A single arginine stands out on this target, a MerR family transcriptional regulator: it is held by the third CDR loops of both chains of the starting antibody Fv. All structures here are computed, and each change in binding reflects how a prediction model rates the variant's interface, with nothing measured.

Target: MDVLTIGELAREAGVNVETVRYYERRGLIEEPPRSASGYRQYSADDLWRLRFIGRAKQLGFTLREITEIFGSEYRRSPTTILEAARSKLASVEARQQDLVTLRKRLERLVQLCEEGDPGACAALDVVS

Starting design: VH: EVQLVESGGGLVRPGRSLRLSCTVSGFTLSDNDMSWVRQAPGKGLEWISFIRNRRDRETKEYAASVKGRFTISRDDSKNIAYLQMNSLKTEDTAVYYCTRDETVKRPLVNSFYLDVWGQGTTVTVSS VL: DIQMTQSPSSLSASVGDRVTITCRTSQDIGDQVAWYQQKPGKAPKLLIFDADTLHTGVPSRFSGSGSGTVFTLTISSLQPEDFAAYYCQQDEAPLLTFGQGTRLEIK

Predicted complex (target, then binder):
């Protein structure tokens, strides 16, 4: 039932005030109603959103991906989150596979230069 | 016509202070957020500070390189933004630009960019 | 926080050439990239925001593309007034960062 000031919201979420304002300005948090004295009045839902944004950023989600999650008809539905997580995981797995491929090529180059053909070593001839 | 004009640059010794001004015309400063961006000789652009509009209570932020030494402020009645630079170092030598920060409402993520720039004022910090 | 690396650092081209400048980021920033042009001795000028949207008054020979960690600025037919420095900038995070710049020179 209680409302939060921006300072209380930021403290409870573990971010600075400007981070709250930045997300509000970028549209991730709705502009809150103002008190009679003109101060922003944030709700418990705003606190939950801000904590969610923080966790999503730690997992590598972008601002756009986060708003797509919030924009679904079932706003925090397990299905929408699962779809976003699968997409992010696929991206991470693709990058991991590229690194594995690169590591194998470099291992072969080291072996080629240590034990093998000096000409193929100088030519970096390890790409299949 | 929208214009930003910086002034107050000059040659100063390390450890001294300087105040830069950004005079605004063609729009109402009180409705707008403002930034300072600097460019060291032969180098690229570095954002260093912003100040929010009056409705957003003029909140401020600084890059780590200047935090604790620089203070941004504004006088909306005069349409002037300021950058107070204390404890100046040789690495603070740069052209200093003031800019207008613009946010435009969009369906998913609001757009953000620096749409109006002043011509810059040169600060040289040397012995 | 988010580092941006431009390539090439400089490049020479002739009027009429197609030119591409690349900006790579240290993390996924979606489409949160702006591009600026800076002529010698002048202030930067906004060209593109949100990776691919032209700012008002920018000639259509400029275009932007990319998402994630790789972004490009393309000039389809280089004009004499396009010889300048170009900077990318991210706004995914509150602390804005710029690329180190690309200088485009006349051949």
């Amino acid at each position: 039932m209680d409302v939060l000031t921006i300072g209380e919201l930021a403290r409870e979420a573990g971010v600075n005030v400007e981070t709250v304002r930045y997300y509000e300005r970028r549209g991730l948090i709705e502009e809150p109603p103002r008190s009679a004295s003109g101060y922003r009045q944030y709700s418990a839902d705003d606190l939950w959103r801000l904590r969610f944004i923080g966790r999503a950023k730690q997992l590598g989600f972008t601002l756009r991906e986060i708003t797509e999650i919030f924009g679904s008809e079932y706003r925090r539905s397990p299905t929408t989150i699962l779809e976003a997580a699968r997409s992010k995981l696929a991206s991470v797995e693709a990058r991991q596979q590229d690194l594995v491929t690169l590591r194998k090529r470099l291992e072969r180059l080291v072996q080629l230069c240590e034990e093998g053909d000096p000409g193929a070593c100088a030519a970096l001839d390890v790409v299949s | 016509e929208v214009q930003l004009v910086e002034s107050g640059g000059g040659l100063v010794r390390p450890g001294r202070s300087l105040r830069l001004s950004c005079t605004v015309s063609g729009f109402t400063l009180s409705d707008n957020d403002m930034s300072w961006v600097r460019q060291a000789p032969g180098k690229g652009l570095e954002w260093i500070s912003f100040i929010r509009n009056r409705r957003d209570r003029e909140t401020k932020e600084y890059a780590a390189s200047v935090k604790g030494r620089f203070t941004i402020s504004r006088d909306d009645s005069k349409n002037i933004a300021y950058l107070q630079m204390n404890s100046l170092k040789t690495e603070d030598t740069a052209v200093y630009y003031c800019t207008r920060d613009e946010t435009v409402k969009r369906p998913l993520v609001n757009s953000f960019y620096l749409d109006v720039w002043g011509q810059g004022t040169t600060v040289t910090v040397s012995s | 926080d988010i580092q941006m690396t431009q390539s090439p650092s400089s490049l020479s081209a002739s009027v009429g050439d197609r030119v591409t400048i690349t900006c790579r980021t240290s993390q996924d920033i979606g489409d949160q990239v702006a591009w600026y042009q800076q002529k010698p001795g002048k202030a930067p000028k906004l060209l593109i925001f949100d990776a691919d949207t032209l700012h008002t008054g920018v000639p259509s020979r400029f275009s932007g593309s990319g998402s994630g960690t790789v972004f490009t600025l393309t000039i389809s037919s280089l004009q004499p007034e396009d010889f300048a420095a170009y900077y990318c900038q991210q706004d995914e995070a509150p602390l804005l960062t710029f690329g180190q710049g690309t200088r485009l020179e006349i051949k």

Residues are numbered sequentially along each chain. HC and LC mark the binder's heavy and light chains, and residues without a prefix belong to the target. The arginine is R26, and the starting design is the first lead.

## Candidate 1

With HC R52E, predicted affinity falls. In CDR-H2, the arginine forms a salt bridge with E18 and packs against R25 despite their like charges. Glutamate might seem suited to R25, but here it only grazes R40. HC D56 also loses its salt bridge to R40, and new contacts elsewhere apparently do not compensate.

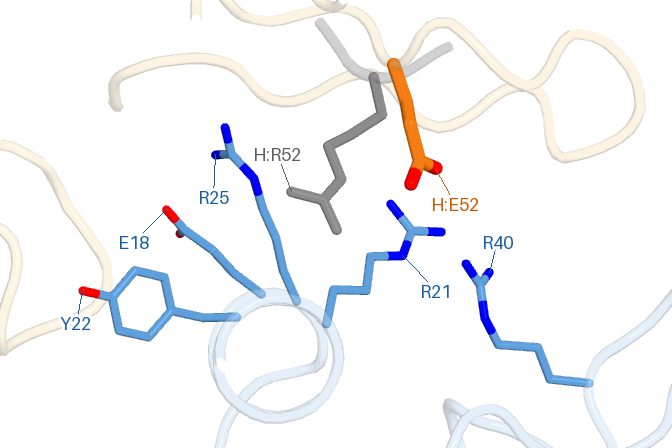
HC R52E near E18, R21, R25 and R40, with the old side chain gray, the new one orange and target residues blue. Dashes in these pictures mark polar contacts in a single prediction; the text follows the consensus of the predictions, so the two can differ.

## Candidate 2

HC T103W + HC N110W + LC D31W is computed to be strongly unfavorable. The original residues hydrogen-bond to R25, grip the backbone at R25 and R26, and pair with R64, respectively. The variant has no reliable pose. Three bulky rings may crowd these polar contacts, though none can be blamed individually.

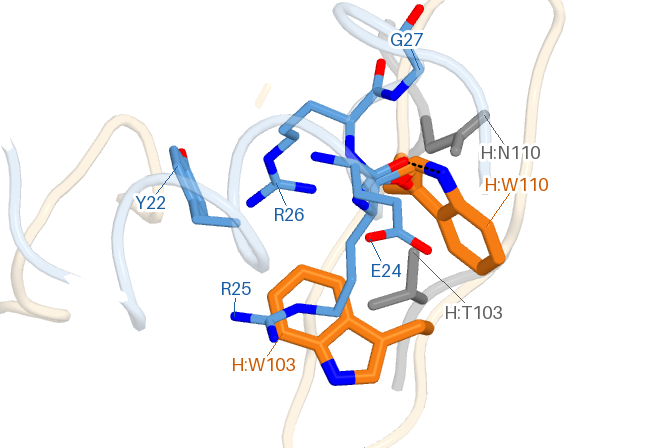
HC N110W and HC T103W beside R25, R26 and G27.

## Candidate 3

HC T103D alone makes predicted affinity fall sharply. This CDR-H3 threonine both packs on R25 and hydrogen-bonds to it. Aspartate offers a complementary charge, yet the complex cannot be placed with confidence. The position may need a small, uncharged packing surface more than a charge.

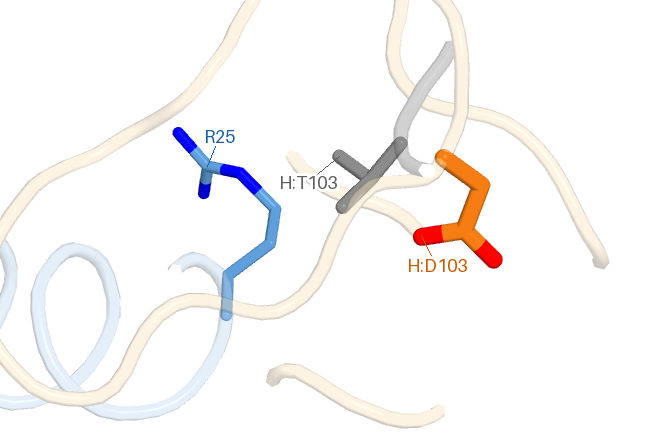
HC T103D beside R25, with the variant laid onto the earlier pose.

## Candidate 4

Predicted affinity falls for HC R52L + HC D56Y + LC P94S. The substitutions remove the side chains that pair with E18 and R40, along with the CDR-L3 proline resting on Y22. No dependable pose emerges, so their effects cannot be separated.

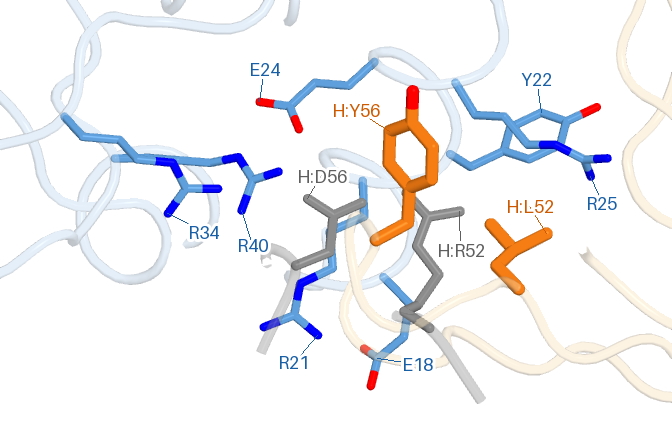
HC D56Y and HC R52L near E18, R21, R25 and R40.

## Candidate 5

HC R52N + HC D56E + HC T103E + LC G30L brings a large fall in predicted affinity and an uncertain pose. The old residues contact E18, R21, R25 and R40, while the CDR-L1 glycine just brushes T62. An acid at HC 103 again accompanies a loss, although the other substitutions could contribute.

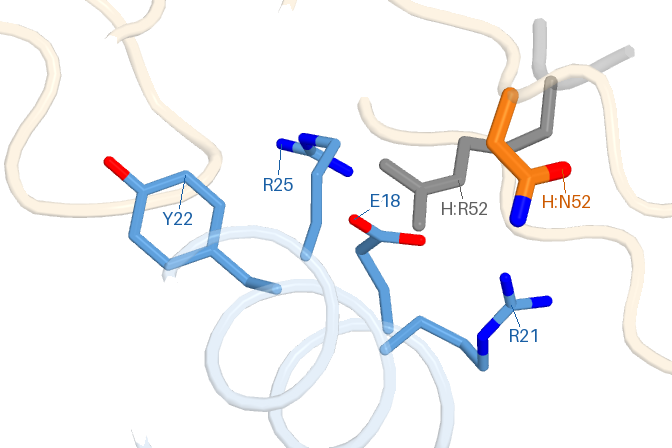
HC R52N near E18, R21 and R25, with the variant laid onto the earlier pose.

## Candidate 6

The set HC R52A + HC R55S + LC I29V + LC G30R is computed to be very unfavorable. Shortening the CDR-H2 arginines gives up salt bridges to E18 and E31, while both light-chain positions originally make only glancing contact with T62. Without a trustworthy pose, the cause stays open.

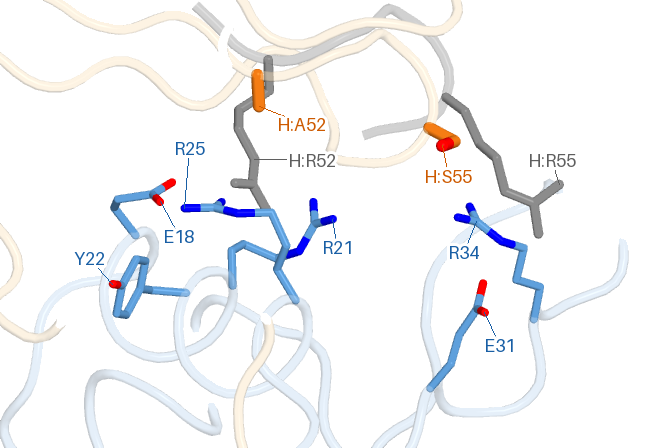
HC R55S and HC R52A near E18, R25, E31 and R34, overlaid on the earlier pose.

## Candidate 7

For HC R55D + LC D91K + LC P94V, predicted affinity falls steeply. The first two reverse charges that pair with E31 and R26, and the third replaces the proline on Y22. No pose is well defined, but repulsion at either former salt bridge is plausible.

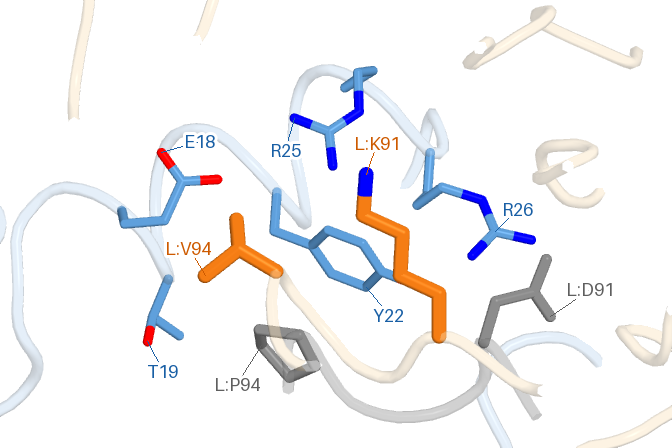
LC D91K and LC P94V near Y22 and R26, overlaid on the earlier pose.

## Candidate 8

With HC T103V + HC V109L + HC F112E, predicted affinity rises, and this candidate becomes the current lead. All three lie in CDR-H3. Valine matches threonine's shape and keeps the packing on R25 without the hydrogen bond. Leucine retains contact with R26, L63 and R64. Glutamate trades the ring's packing on R26 for a salt bridge to R25.

Nearby, LC D31 gains packing on R64, while HC L108 loses its packing there and its backbone hydrogen bond to T67. The new salt bridge is an attractive explanation, but it is not tested alone.

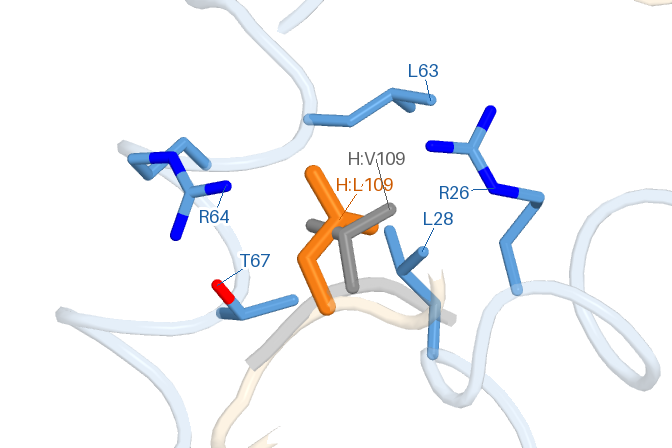
HC V109L among R26, L28, L63, R64 and T67.

## Candidate 9

HC R57K + HC L109F + LC D28S + LC D91E is computed to be highly unfavorable, and the pose is unresolved. In the current lead, HC R57 skims R21, G38 and Y39, and the two aspartates pair with K88 and R26. Serine cannot keep the K88 salt bridge, and phenylalanine may be too large for leucine's place against L63.

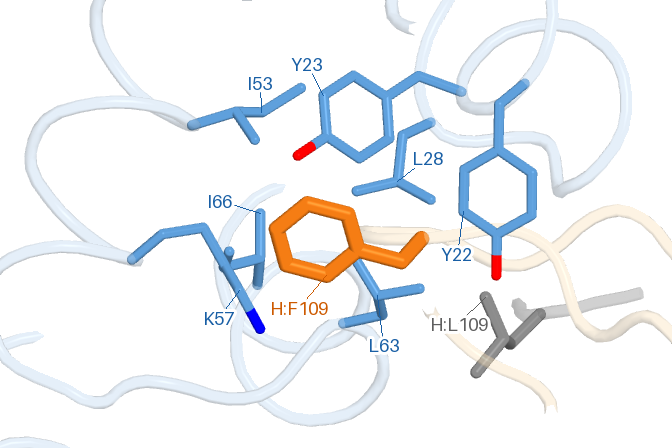
HC L109F near L28, K57, L63 and I66, overlaid on the earlier pose.

## Candidate 10

HC R52E, now made on the current lead, raises predicted affinity and is carried forward. Giving up the E18 salt bridge also removes a positive charge beside R25. This time the glutamate packs on R21 and pairs with both R21 and R25. HC F50 shifts from E18 to R25, and HC D56 gains a salt bridge to R34 while losing a backbone hydrogen bond to R21.

The same substitution is computed to be unfavorable in candidate 1. The backgrounds differ only in CDR-H3, which suggests that this loop influences whether the glutamate reaches the arginines.

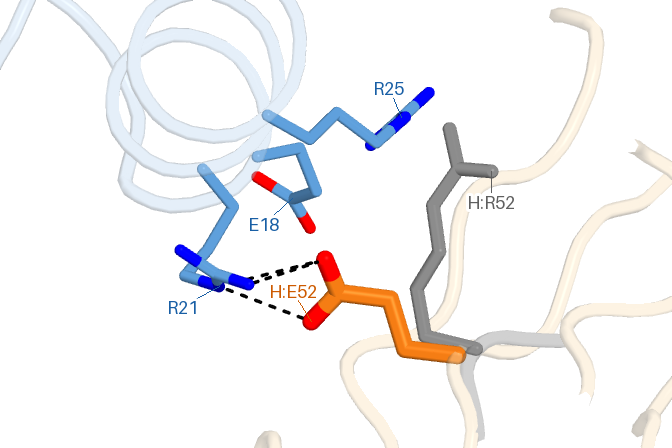
HC R52E beside E18, R21 and R25.

## Candidate 11

Predicted affinity falls with HC F50P + HC L109A + LC D31Q + LC A93Q. Proline loses the packing on R25, and alanine keeps L63 but no longer reaches R26 or R64. LC Q31 reduces the R64 salt bridge to a hydrogen bond. HC N110 and LC Q32 each lose a hydrogen bond to R26. The loosened hold on these arginines probably outweighs gains such as LC Q93's contacts with Y22 and K57.

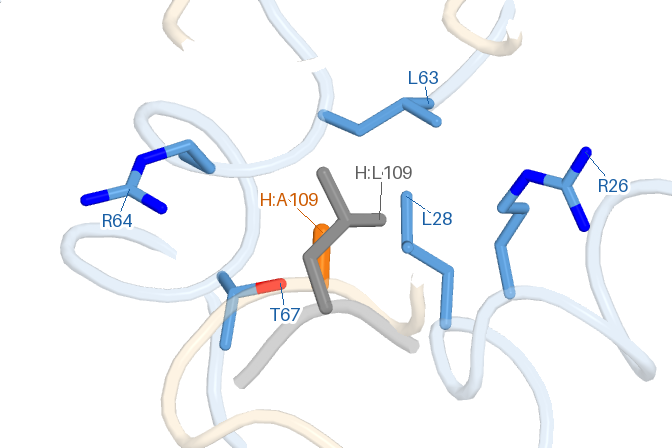
HC L109A among R26, L63, R64 and T67.

## Candidate 12

HC D33H + HC D56S + HC D115N + LC D91S is computed to be favorable and becomes the current lead. HC S56 exchanges salt bridges with R21, R34 and R40 for a backbone hydrogen bond to R40. LC S91 gives up the R26 salt bridge but keeps the backbone hydrogen bonds to Y22 and R26. Neither HC H33 nor HC N115 makes steady target contact. The contacts do not explain the gain, but these aspartates appear dispensable when replaced together.

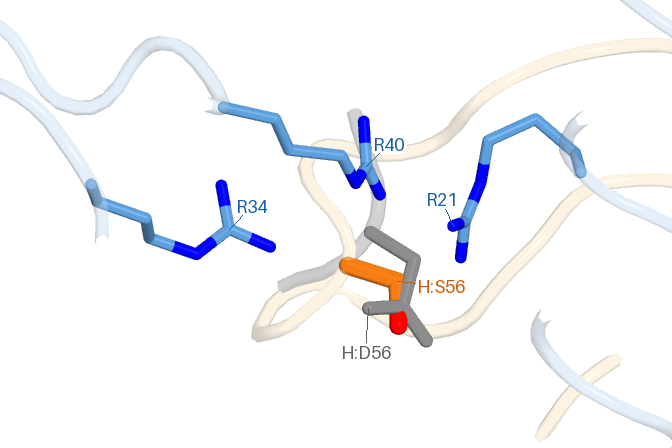
HC D56S beside R21, R34 and R40.

## Candidate 13

HC F50G + LC E92Y + LC P94V sends predicted affinity far down, leaving no credible pose. Glycine removes the ring against R25, and valine replaces the proline on Y22. LC E92 pairs with K57, packs on T62 and L63, and hydrogen-bonds to the L63 backbone, a combination tyrosine is unlikely to reproduce.

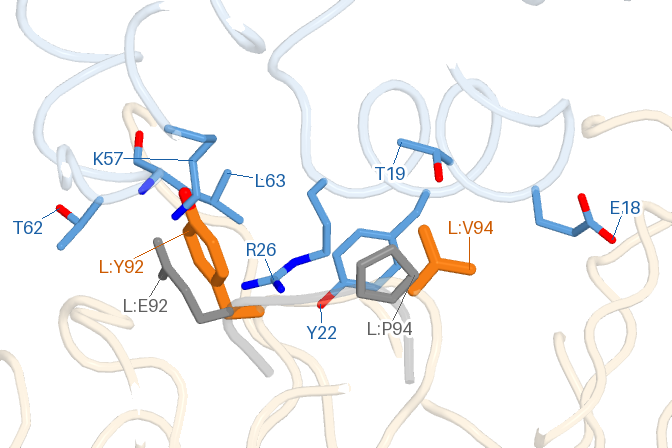
LC E92Y and LC P94V near Y22, K57, T62 and L63, overlaid on the earlier pose.

## Candidate 14

With HC S56E + LC E92S + LC P94Y, predicted affinity falls heavily and the binder docks differently. Contacts with R40, K57, T62, L63 and Y22 give way to HC E56 on Y74, LC S92 on R76, and LC Y94 on R75, S77 and P78. The move may mean that CDR-L3 helps anchor the original pose.

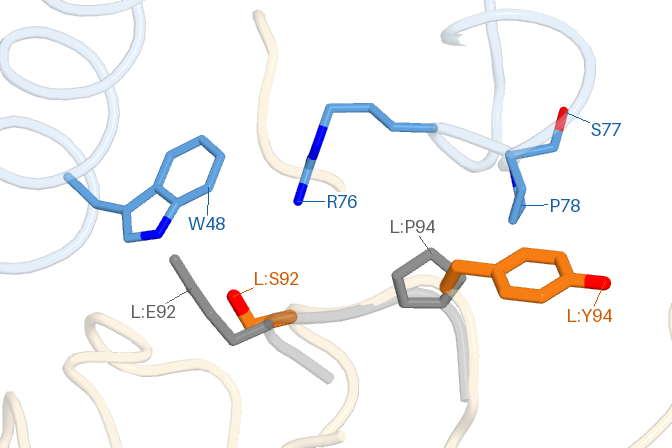
LC E92S and LC P94Y near W48, R76, S77 and P78, with the old binder laid onto the new pose.

## Candidate 15

HC S56Y + LC I29T + LC Q32Y + LC S91Q is computed to be strongly unfavorable. HC Y56 adds packing on R21, E31 and R40, LC T29 still grazes T62, and LC Q91 keeps its backbone hydrogen bonds. However, LC Y32 packs on R64 in place of glutamine's hydrogen bond to R26. HC E112 loses packing on R26, HC L109 shifts from R64 toward L28 and T67, and HC R57 releases S37. A weaker hold on R26 may contribute, despite the added packing.

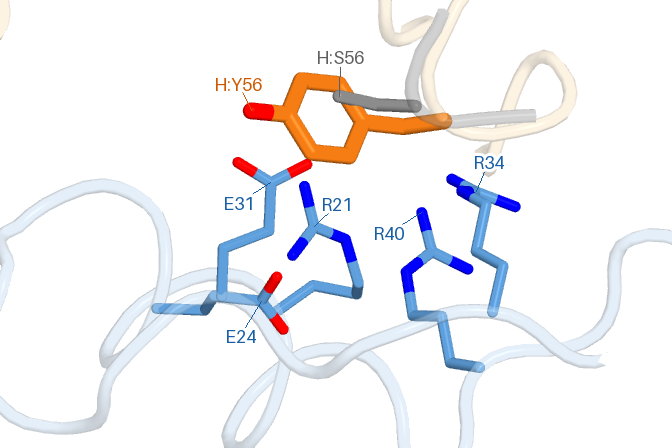
HC S56Y beside R21, E31, R34 and R40.

## What the target wants

The best design overall is candidate 12, carrying HC D33H + HC R52E + HC D56S + HC T103V + HC V109L + HC F112E + HC D115N + LC D91S. Its interface is confidently modelled, and its predicted affinity is far above the start's.

Final design: VH: EVQLVESGGGLVRPGRSLRLSCTVSGFTLSDNHMSWVRQAPGKGLEWISFIENRRSRETKEYAASVKGRFTISRDDSKNIAYLQMNSLKTEDTAVYYCTRDEVVKRPLLNSEYLNVWGQGTTVTVSS VL: DIQMTQSPSSLSASVGDRVTITCRTSQDIGDQVAWYQQKPGKAPKLLIFDADTLHTGVPSRFSGSGSGTVFTLTISSLQPEDFAAYYCQQSEAPLLTFGQGTRLEIK

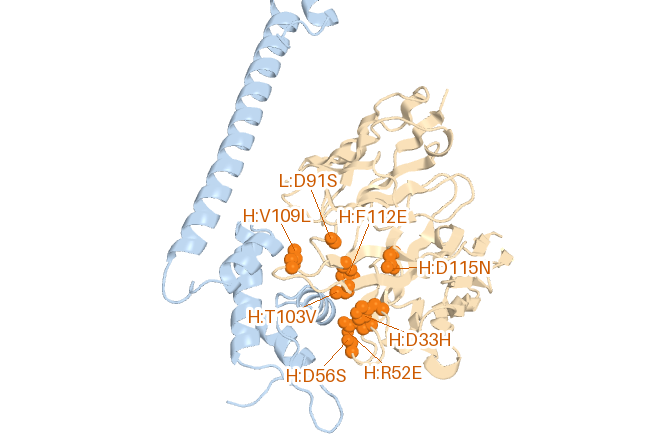
The whole final complex, with the target pale blue, the binder pale orange and the side chains that differ from the start as orange spheres.

The predictions favor surrounding R26 with hydrogen bonds from HC N110, LC Q32 and the backbone of LC S91, with a medium-sized aliphatic residue at HC 109 packing on R26, L63 and R64. R21 and R25 suit well-placed acids: in the final model HC E52 pairs with R21, while HC E112 and framework HC E61 pair with R25. HC F50 and a small, uncharged residue at HC 103 supply packing on R25.

On the light chain, the favored designs keep acids at LC 28, LC 31 and LC 92, facing K88, R64 and K57, and proline at LC 94 against Y22. Small serines serve at HC 56 and LC 91.

The predictions argue against adding acids simply because the site is rich in arginine, most clearly at HC 103. They also discourage bulky replacements around R26 and changes at LC 92 or LC 94, though that evidence comes only from combined substitutions. As HC R52E shows, a substitution's predicted value can reverse once a neighboring loop changes.